Changes to a minibinder against a putative zinc ribbon protein

The target is a putative zinc ribbon domain-containing protein from Methanobrevibacter.

Target sequence: MGFCNSCGRPIVKTDYGTNADGSLNDEYCKDCFQNGEFTEPDITLEEMITRKTKEMMEKNPRLPENQATGITVGFIPGLKRWCPEEFWDDEF

Starting binder sequence: SIKMKLEEDEKGIIKFRIQQGMRVLVISIREGEHKGEIKWFARLESYRKGKKKPLYAKDTMFDTLQEARDFSEENAELLVEFLEEEFQ

Folding the sequences together gives this model.
């Protein structure tokens, strides 16, 4: 089981996004990535964190907002979509 | 594997550092002022290992040091549990 590198949700093959040539892309889910493009190209990192924080609280009503925020701040910014290429560690 | 470390420097500044591969989360506590009152801030910072600039940071304000410590300890534990469930 993998995860979407845009929204962080767990994904299996039926959830995979699609490349420009129609092939499956296992790095992103179909809700985030279609035909080689992000479905929400202008959404910001802060907006994604806010959305995921709300989703986490909806799935776990006992989880306070500040704790949910800490999880999403710890998780979302490191996903490939949100991590600038100068931060990627390319070993040669 | 997930590494977690609690650090306290000579000035009494408390830090939790959580590392999973290239992902590093730092939770640190500082004293500050808000509307003329002493407040305590837990700063959550997300880093890629080896970089000085965080990818993202957010402050949470508390009335007391104990509240900031309790939050930071609980949040560090929740992060470890979340990362273990989703990535291991």
């Amino acid at each position: 089981m993998g995860f979407c590198n845009s929204c962080g949700r767990p994904i299996v093959k039926t959830d995979y996004g699609t490349n420009a040539d129609g092939s499956l892309n296992d790095e992103y889910c179909k809700d985030c990535f279609q035909n080689g493009e992000f479905t929400e190209p202008d959404i910001t990192l802060e907006e994604m964190i806010t959305r995921k924080t709300k989703e986490m609280m909806e799935k776990n009503p006992r989880l306070p907002e500040n704790q949910a925020t800490g999880i999403t701040v710890g998780f979302i910014p490191g996903l490939k979509r949100w991590c600038p290429e100068e931060f990627w560690d390319d070993e040669f | 594997s997930i590494k977690m470390k609690l650090e306290e420097d000579e000035k009494g500044i408390i830090k939790f550092r959580i590392q999973q591969g290239m992902r590093v989360l730092v939770i640190s506590i500082r004293e500050g002022e808000h509307k003329g009152e002493i407040k305590w801030f837990a700063r959550l910072e997300s880093y890629r290992k080896g970089k000085k600039k965080p990818l993202y940071a957010k402050d949470t304000m508390f009335d007391t040091l104990q509240e900031a410590r309790d939050f930071s300890e609980e949040n560090a534990e929740l992060l470890v549990e979340f990362l273990e469930e989703e990535f291991q």

All structures and outcomes here are model predictions, and none has been checked by experiment.

1. How does the starting binder fare with p.Arg48Lys + p.Lys51Ala + p.Phe71Asp, in strand 4, a loop and the helix? It ranks far worse. Originally, binder Arg48 and Lys51 lie against target Phe87 and hydrogen-bond to the backbone of target Phe87 and Glu86, respectively, while binder Phe71 covers target Asn66 and Gln67. The candidate cannot be placed reliably on the target, and no single change can be blamed.

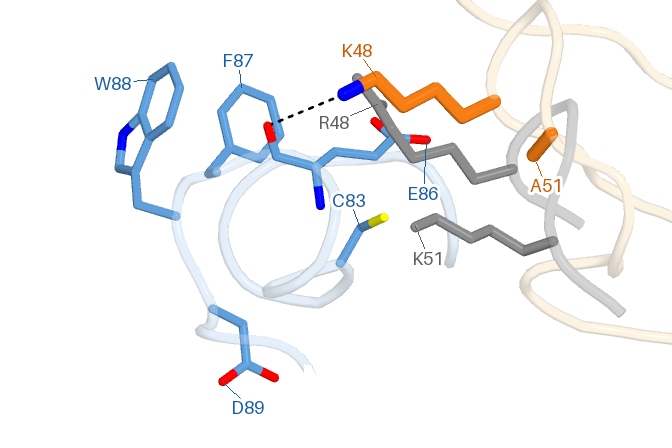
Binder p.Arg48Lys + p.Lys51Ala near target Glu86, Phe87 and Asp89, with old side chains gray, new ones orange and target residues blue. Each close-up shows one of several predicted models, with close polar atoms joined by dashes; only those that persist from model to model count as bonds in the text.

2. What follows from p.Leu44Ala + p.Leu78Gln + p.Leu79Gly, in strand 4 and the helix? The candidate ranks far worse than the start. Binder Leu44 originally meets target Gly70, and both helix leucines meet target Ile71. No dependable complex is predicted, plausibly because so much nonpolar surface is lost and glycine tends to destabilize helices.

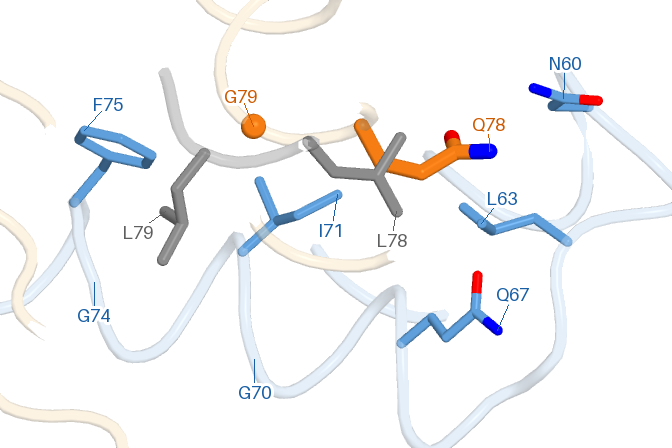
Binder p.Leu78Gln + p.Leu79Gly beside target Gln67, Ile71 and Gly74.

3. Does p.Tyr56Ile, in strand 5, alter the ranking? It stays about the same, and the start is retained. The tyrosine spans target Leu45, Ile49, Val73 and Pro77, whereas isoleucine reaches Glu46 and Ile49. Binder Arg48 and Leu55 lose target Phe87, but binder Ser46 gains a hydrogen bond to the backbone of target Val73, which may compensate.

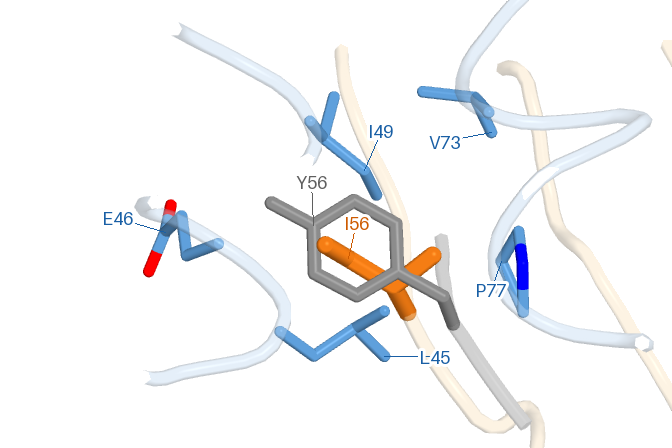
Binder p.Tyr56Ile among target Leu45, Glu46, Ile49, Val73 and Pro77.

4. Where does the helix change p.Leu83Phe rank? It comes out far worse than the start. The leucine only grazes target Phe75, and the candidate has no trustworthy placement. The ring may crowd its neighbors, but the contacts do not establish a cause.

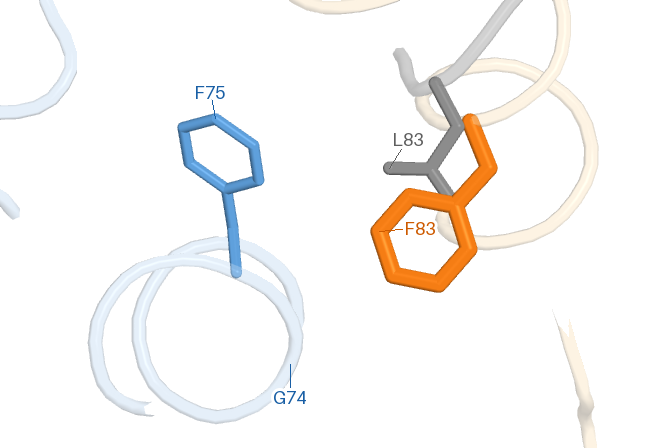
Binder p.Leu83Phe next to target Gly74 and Phe75.

5. What is the effect of p.Arg23Ile, in strand 3? The candidate ranks worse and is dropped. The arginine brushes target Gly74, Phe75 and Gly78, while isoleucine settles against Gly78 alone. Binder Arg48 also loses its packing and hydrogen bond with target Phe87, so some of the cost may be indirect.

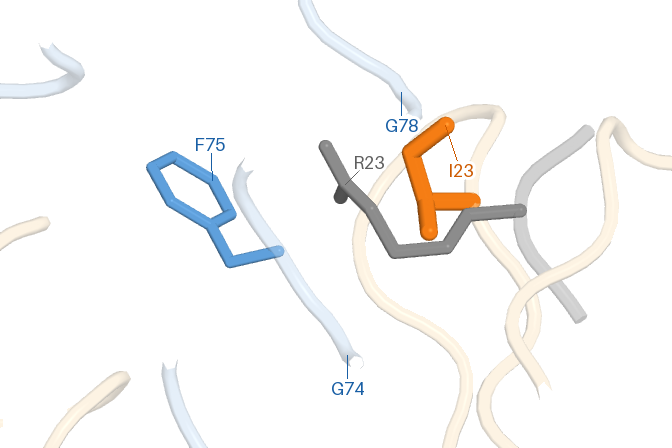
Binder p.Arg23Ile with target Gly74, Phe75 and Gly78.

6. How does p.Phe82Arg, in the helix, compare with the start? It ranks far worse. The phenylalanine sits against target Met56, Ile71 and Phe75, and with arginine the model finds no convincing complex. This oily patch probably accommodates a charged group poorly.

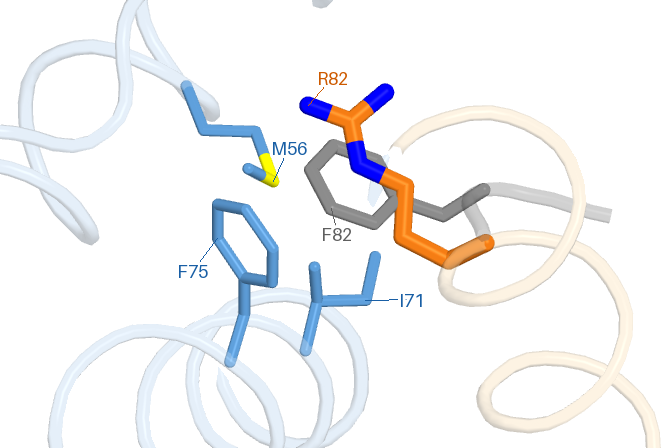
Binder p.Phe82Arg facing target Met56, Ile71 and Phe75.

7. What happens with p.Glu86Met, near the end of the helix? This candidate ranks far better and becomes the best design so far. The glutamate hardly reaches target Pro10, but methionine nestles against target Phe3 and Phe75. A flexible nonpolar chain likely suits these rings better than a carboxylate, which prefers water. Among other shifts, binder Arg23 gains a hydrogen bond to the backbone of target Phe75.

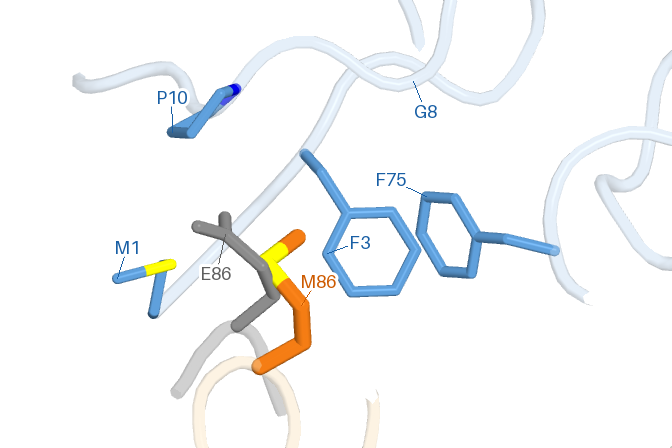
Binder p.Glu86Met near target Phe3, Pro10 and Phe75.

8. How do the helix changes p.Phe71Tyr + p.Leu78Tyr + p.Phe82Met fare together? They rank far worse than the best design so far. Beforehand, binder Phe71 contacts target Asn66, binder Leu78 target Gln67 and Ile71, and binder Phe82 target Ile71 and Phe75. The new arrangement is too uncertain to read. Shape may matter here as well as nonpolar character, though the three effects cannot be separated.

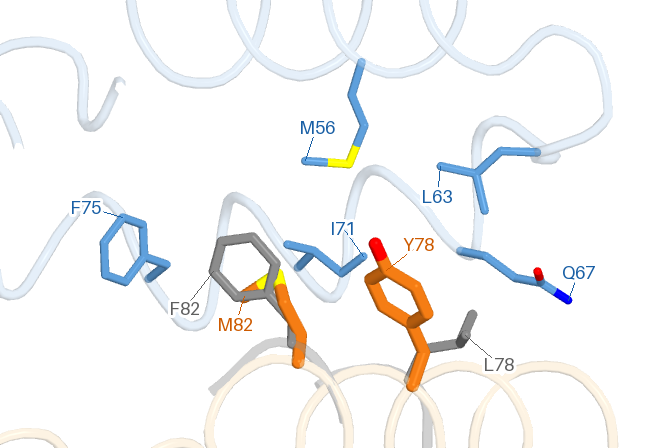
Binder p.Leu78Tyr + p.Phe82Met, overlaid on the earlier design's pose, with target Met56, Gln67, Ile71 and Phe75.

9. What comes of p.Ser46Trp + p.Lys49Asn + p.Leu55Tyr, in strand 4, a loop and strand 5? The result ranks far worse and is set aside. Tryptophan keeps the serine's contacts and adds target Gly74, Phe75 and Gly78. Tyrosine adds target Pro84 and a hydrogen bond to the Pro77 backbone, and binder position 49 has no lasting contact either way. Binder Arg23, however, shifts from target Phe75 to Gly78 and Cys83, so the added bulk may displace a more useful interaction.

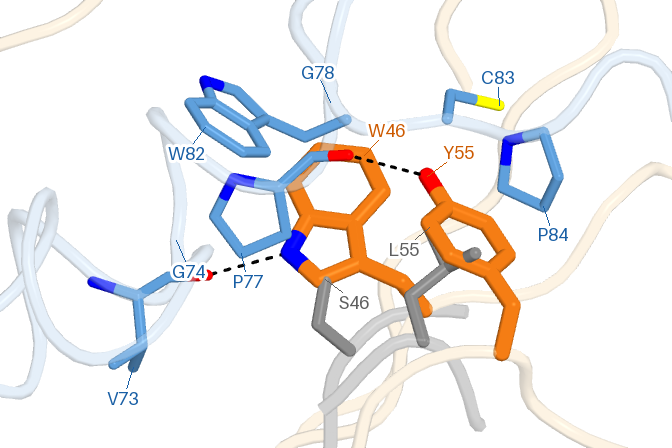
Binder p.Ser46Trp + p.Leu55Tyr around target Val73, Pro77, Gly78 and Cys83.

10. How does the design respond to p.Arg23Phe, in strand 3? It ranks far worse, so arginine stays. In the best design so far, that arginine hydrogen-bonds to the backbone of target Gly74 and Phe75, while phenylalanine simply rests on target Gly78. Like isoleucine, it has no side-chain hydrogen-bond donor, which may explain why both fall short.

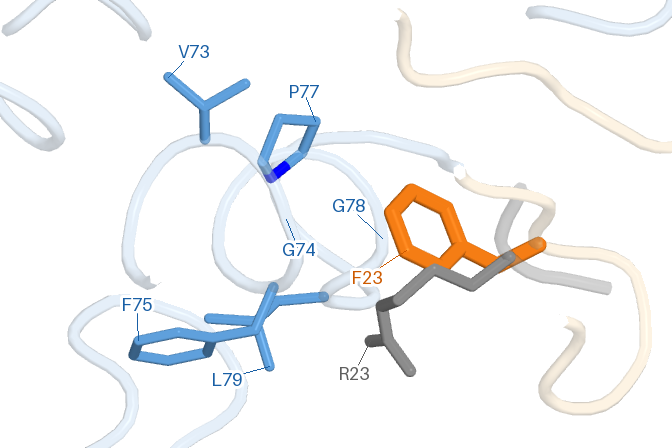
Binder p.Arg23Phe beside target Gly74, Phe75 and Gly78.

11. What does p.Thr60Leu, in strand 5, do to the ranking? The candidate ranks better, and the change is carried forward. Threonine scarcely touches target Asn66, whereas the longer leucine lies against it. Binder Phe71 and Asn75 also gain contacts with target Gln67, although Asn75 gives up a hydrogen bond to target Gly70. The extra reach may seat this region more snugly.

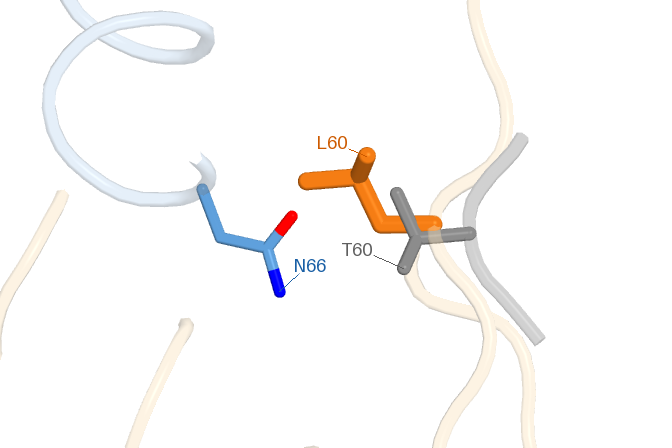
Binder p.Thr60Leu next to target Asn66.

12. Where does p.Ile14Leu + p.Met22Lys + p.Leu79Tyr, in strand 2, a loop and the helix, leave the design? It ranks better, and all three changes join the best design so far. Binder position 14 makes no steady contact before or after. Lysine trades the methionine's packing against target Asp89 and Glu91 for a salt bridge to Asp89. Tyrosine keeps the leucine's contact with target Gly74, hydrogen-bonds to its backbone and reaches target Ile71, which binder Leu78 releases. Either new polar link could help, but neither is tested alone.

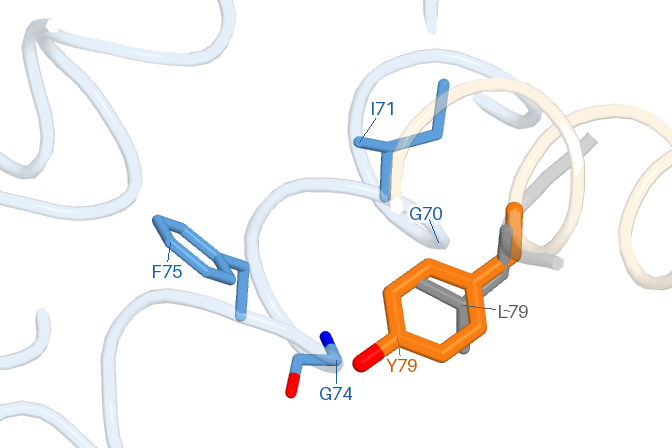
Binder p.Leu79Tyr with target Gly70, Ile71, Gly74 and Phe75.

13. Does p.Glu74His, in the helix, make a difference? The ranking is essentially level, and the change is not kept. Both side chains lean on target Gln67, suggesting that the negative charge contributes little.

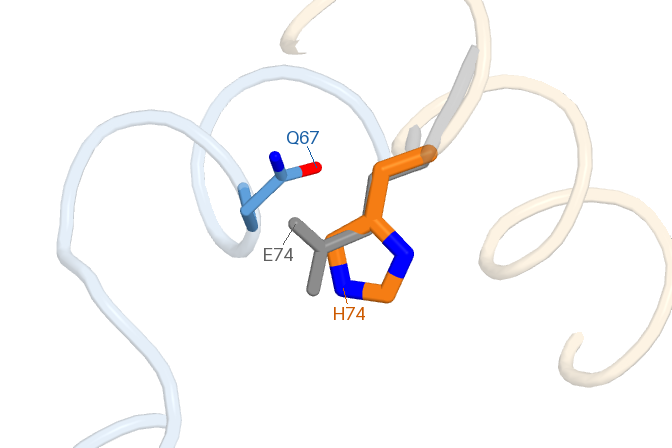
Binder p.Glu74His beside target Gln67.

14. What about p.Met86Phe, near the end of the helix? It ranks about the same, so methionine remains. Either residue contacts target Phe3, Pro10 and Phe75. The patch appears to reward nonpolar bulk, whether chain or ring.

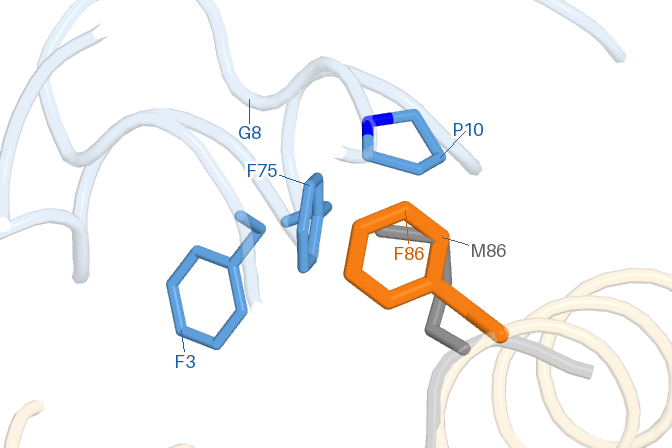
Binder p.Met86Phe among target Phe3, Pro10 and Phe75.

15. How does p.Leu55Gln + p.Leu60Arg + p.Asn75Asp, in strand 5 and the helix, turn out? It ranks far worse and is discarded. Glutamine keeps target Pro77 and bonds to the Trp82 backbone, but loses Cys83 and Phe87. Arginine still touches target Asn66. Aspartate loses the asparagine's hydrogen bonds with target Gln67, perhaps because its side chain cannot donate one. Binder Lys22 and Arg48 also lose their salt bridges to target Asp89, so several losses may share the blame.

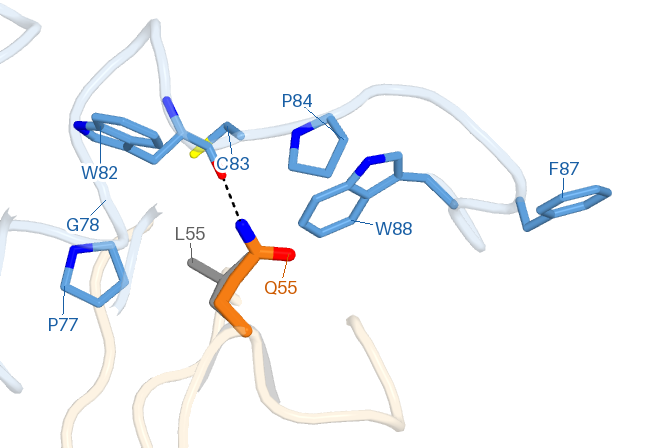
Binder p.Leu55Gln near target Pro77, Trp82, Cys83 and Phe87.

16. What results from p.Glu74Asn, in the helix? The ranking hardly moves, and glutamate stays. Asparagine maintains the contact with target Gln67, while binder Phe82 loses target Met56 at no evident cost. Together with the histidine result, this suggests a tolerant position.

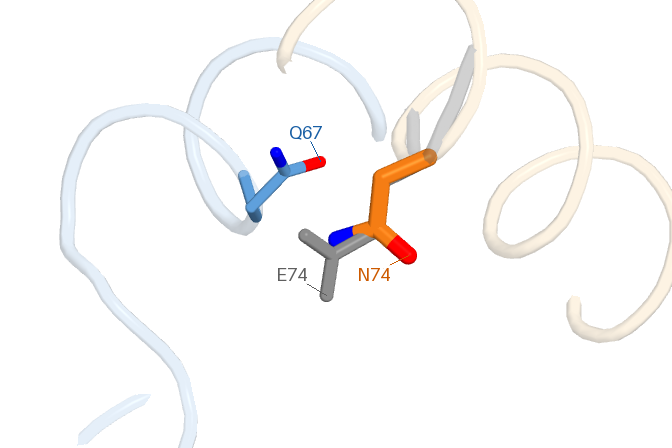
Binder p.Glu74Asn next to target Gln67.

The best design overall is candidate 12, carrying p.Ile14Leu + p.Met22Lys + p.Thr60Leu + p.Leu79Tyr + p.Glu86Met. It ranks far better than the start, and its interface is predicted with confidence.

Final sequence: SIKMKLEEDEKGILKFRIQQGKRVLVISIREGEHKGEIKWFARLESYRKGKKKPLYAKDLMFDTLQEARDFSEENAELYVEFLEEMFQ

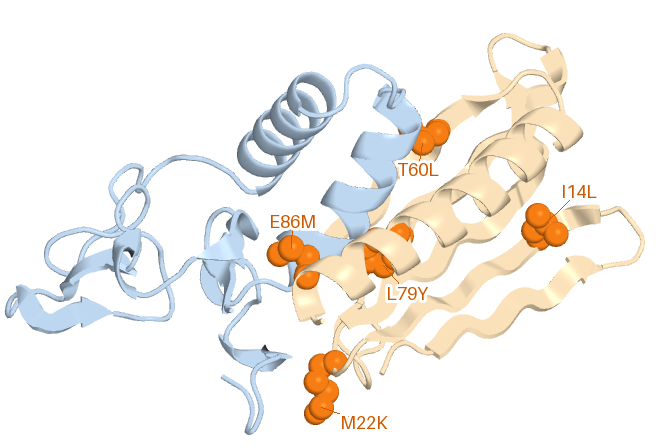
The whole final complex, with the target pale blue, the binder pale orange and side chains that differ from the start as orange spheres.

The predictions favor a binder helix that covers target Phe3, Pro10, Met56, Ile71 and Phe75 with nonpolar side chains. In the binder, that means methionine or phenylalanine at 86, the clearest single gain, alongside Phe82 and Phe87. On the binder's sheet, leucine is preferred to threonine at 60, against target Asn66, while binder Leu55 and Tyr56 cover the area around target Pro77.

They also favor well-placed hydrogen-bond donors: binder Arg23 toward the backbone of target Phe75 and, on evidence from combined changes only, binder Asn75 toward target Gln67, Tyr79 toward target Gly74, and positively charged Lys22 and Arg48 toward target Asp89. Binder position 74 accepts histidine or asparagine, and 56 accepts isoleucine.

The binder changes they disfavor are arginine at 82, glutamate at 86, phenylalanine at 83 and nonpolar replacements for Arg23. Combinations that strip away interface leucines, enlarge positions 46 and 55, or reshape 71, 78 and 82 together also rank poorly, even when some new contacts appear.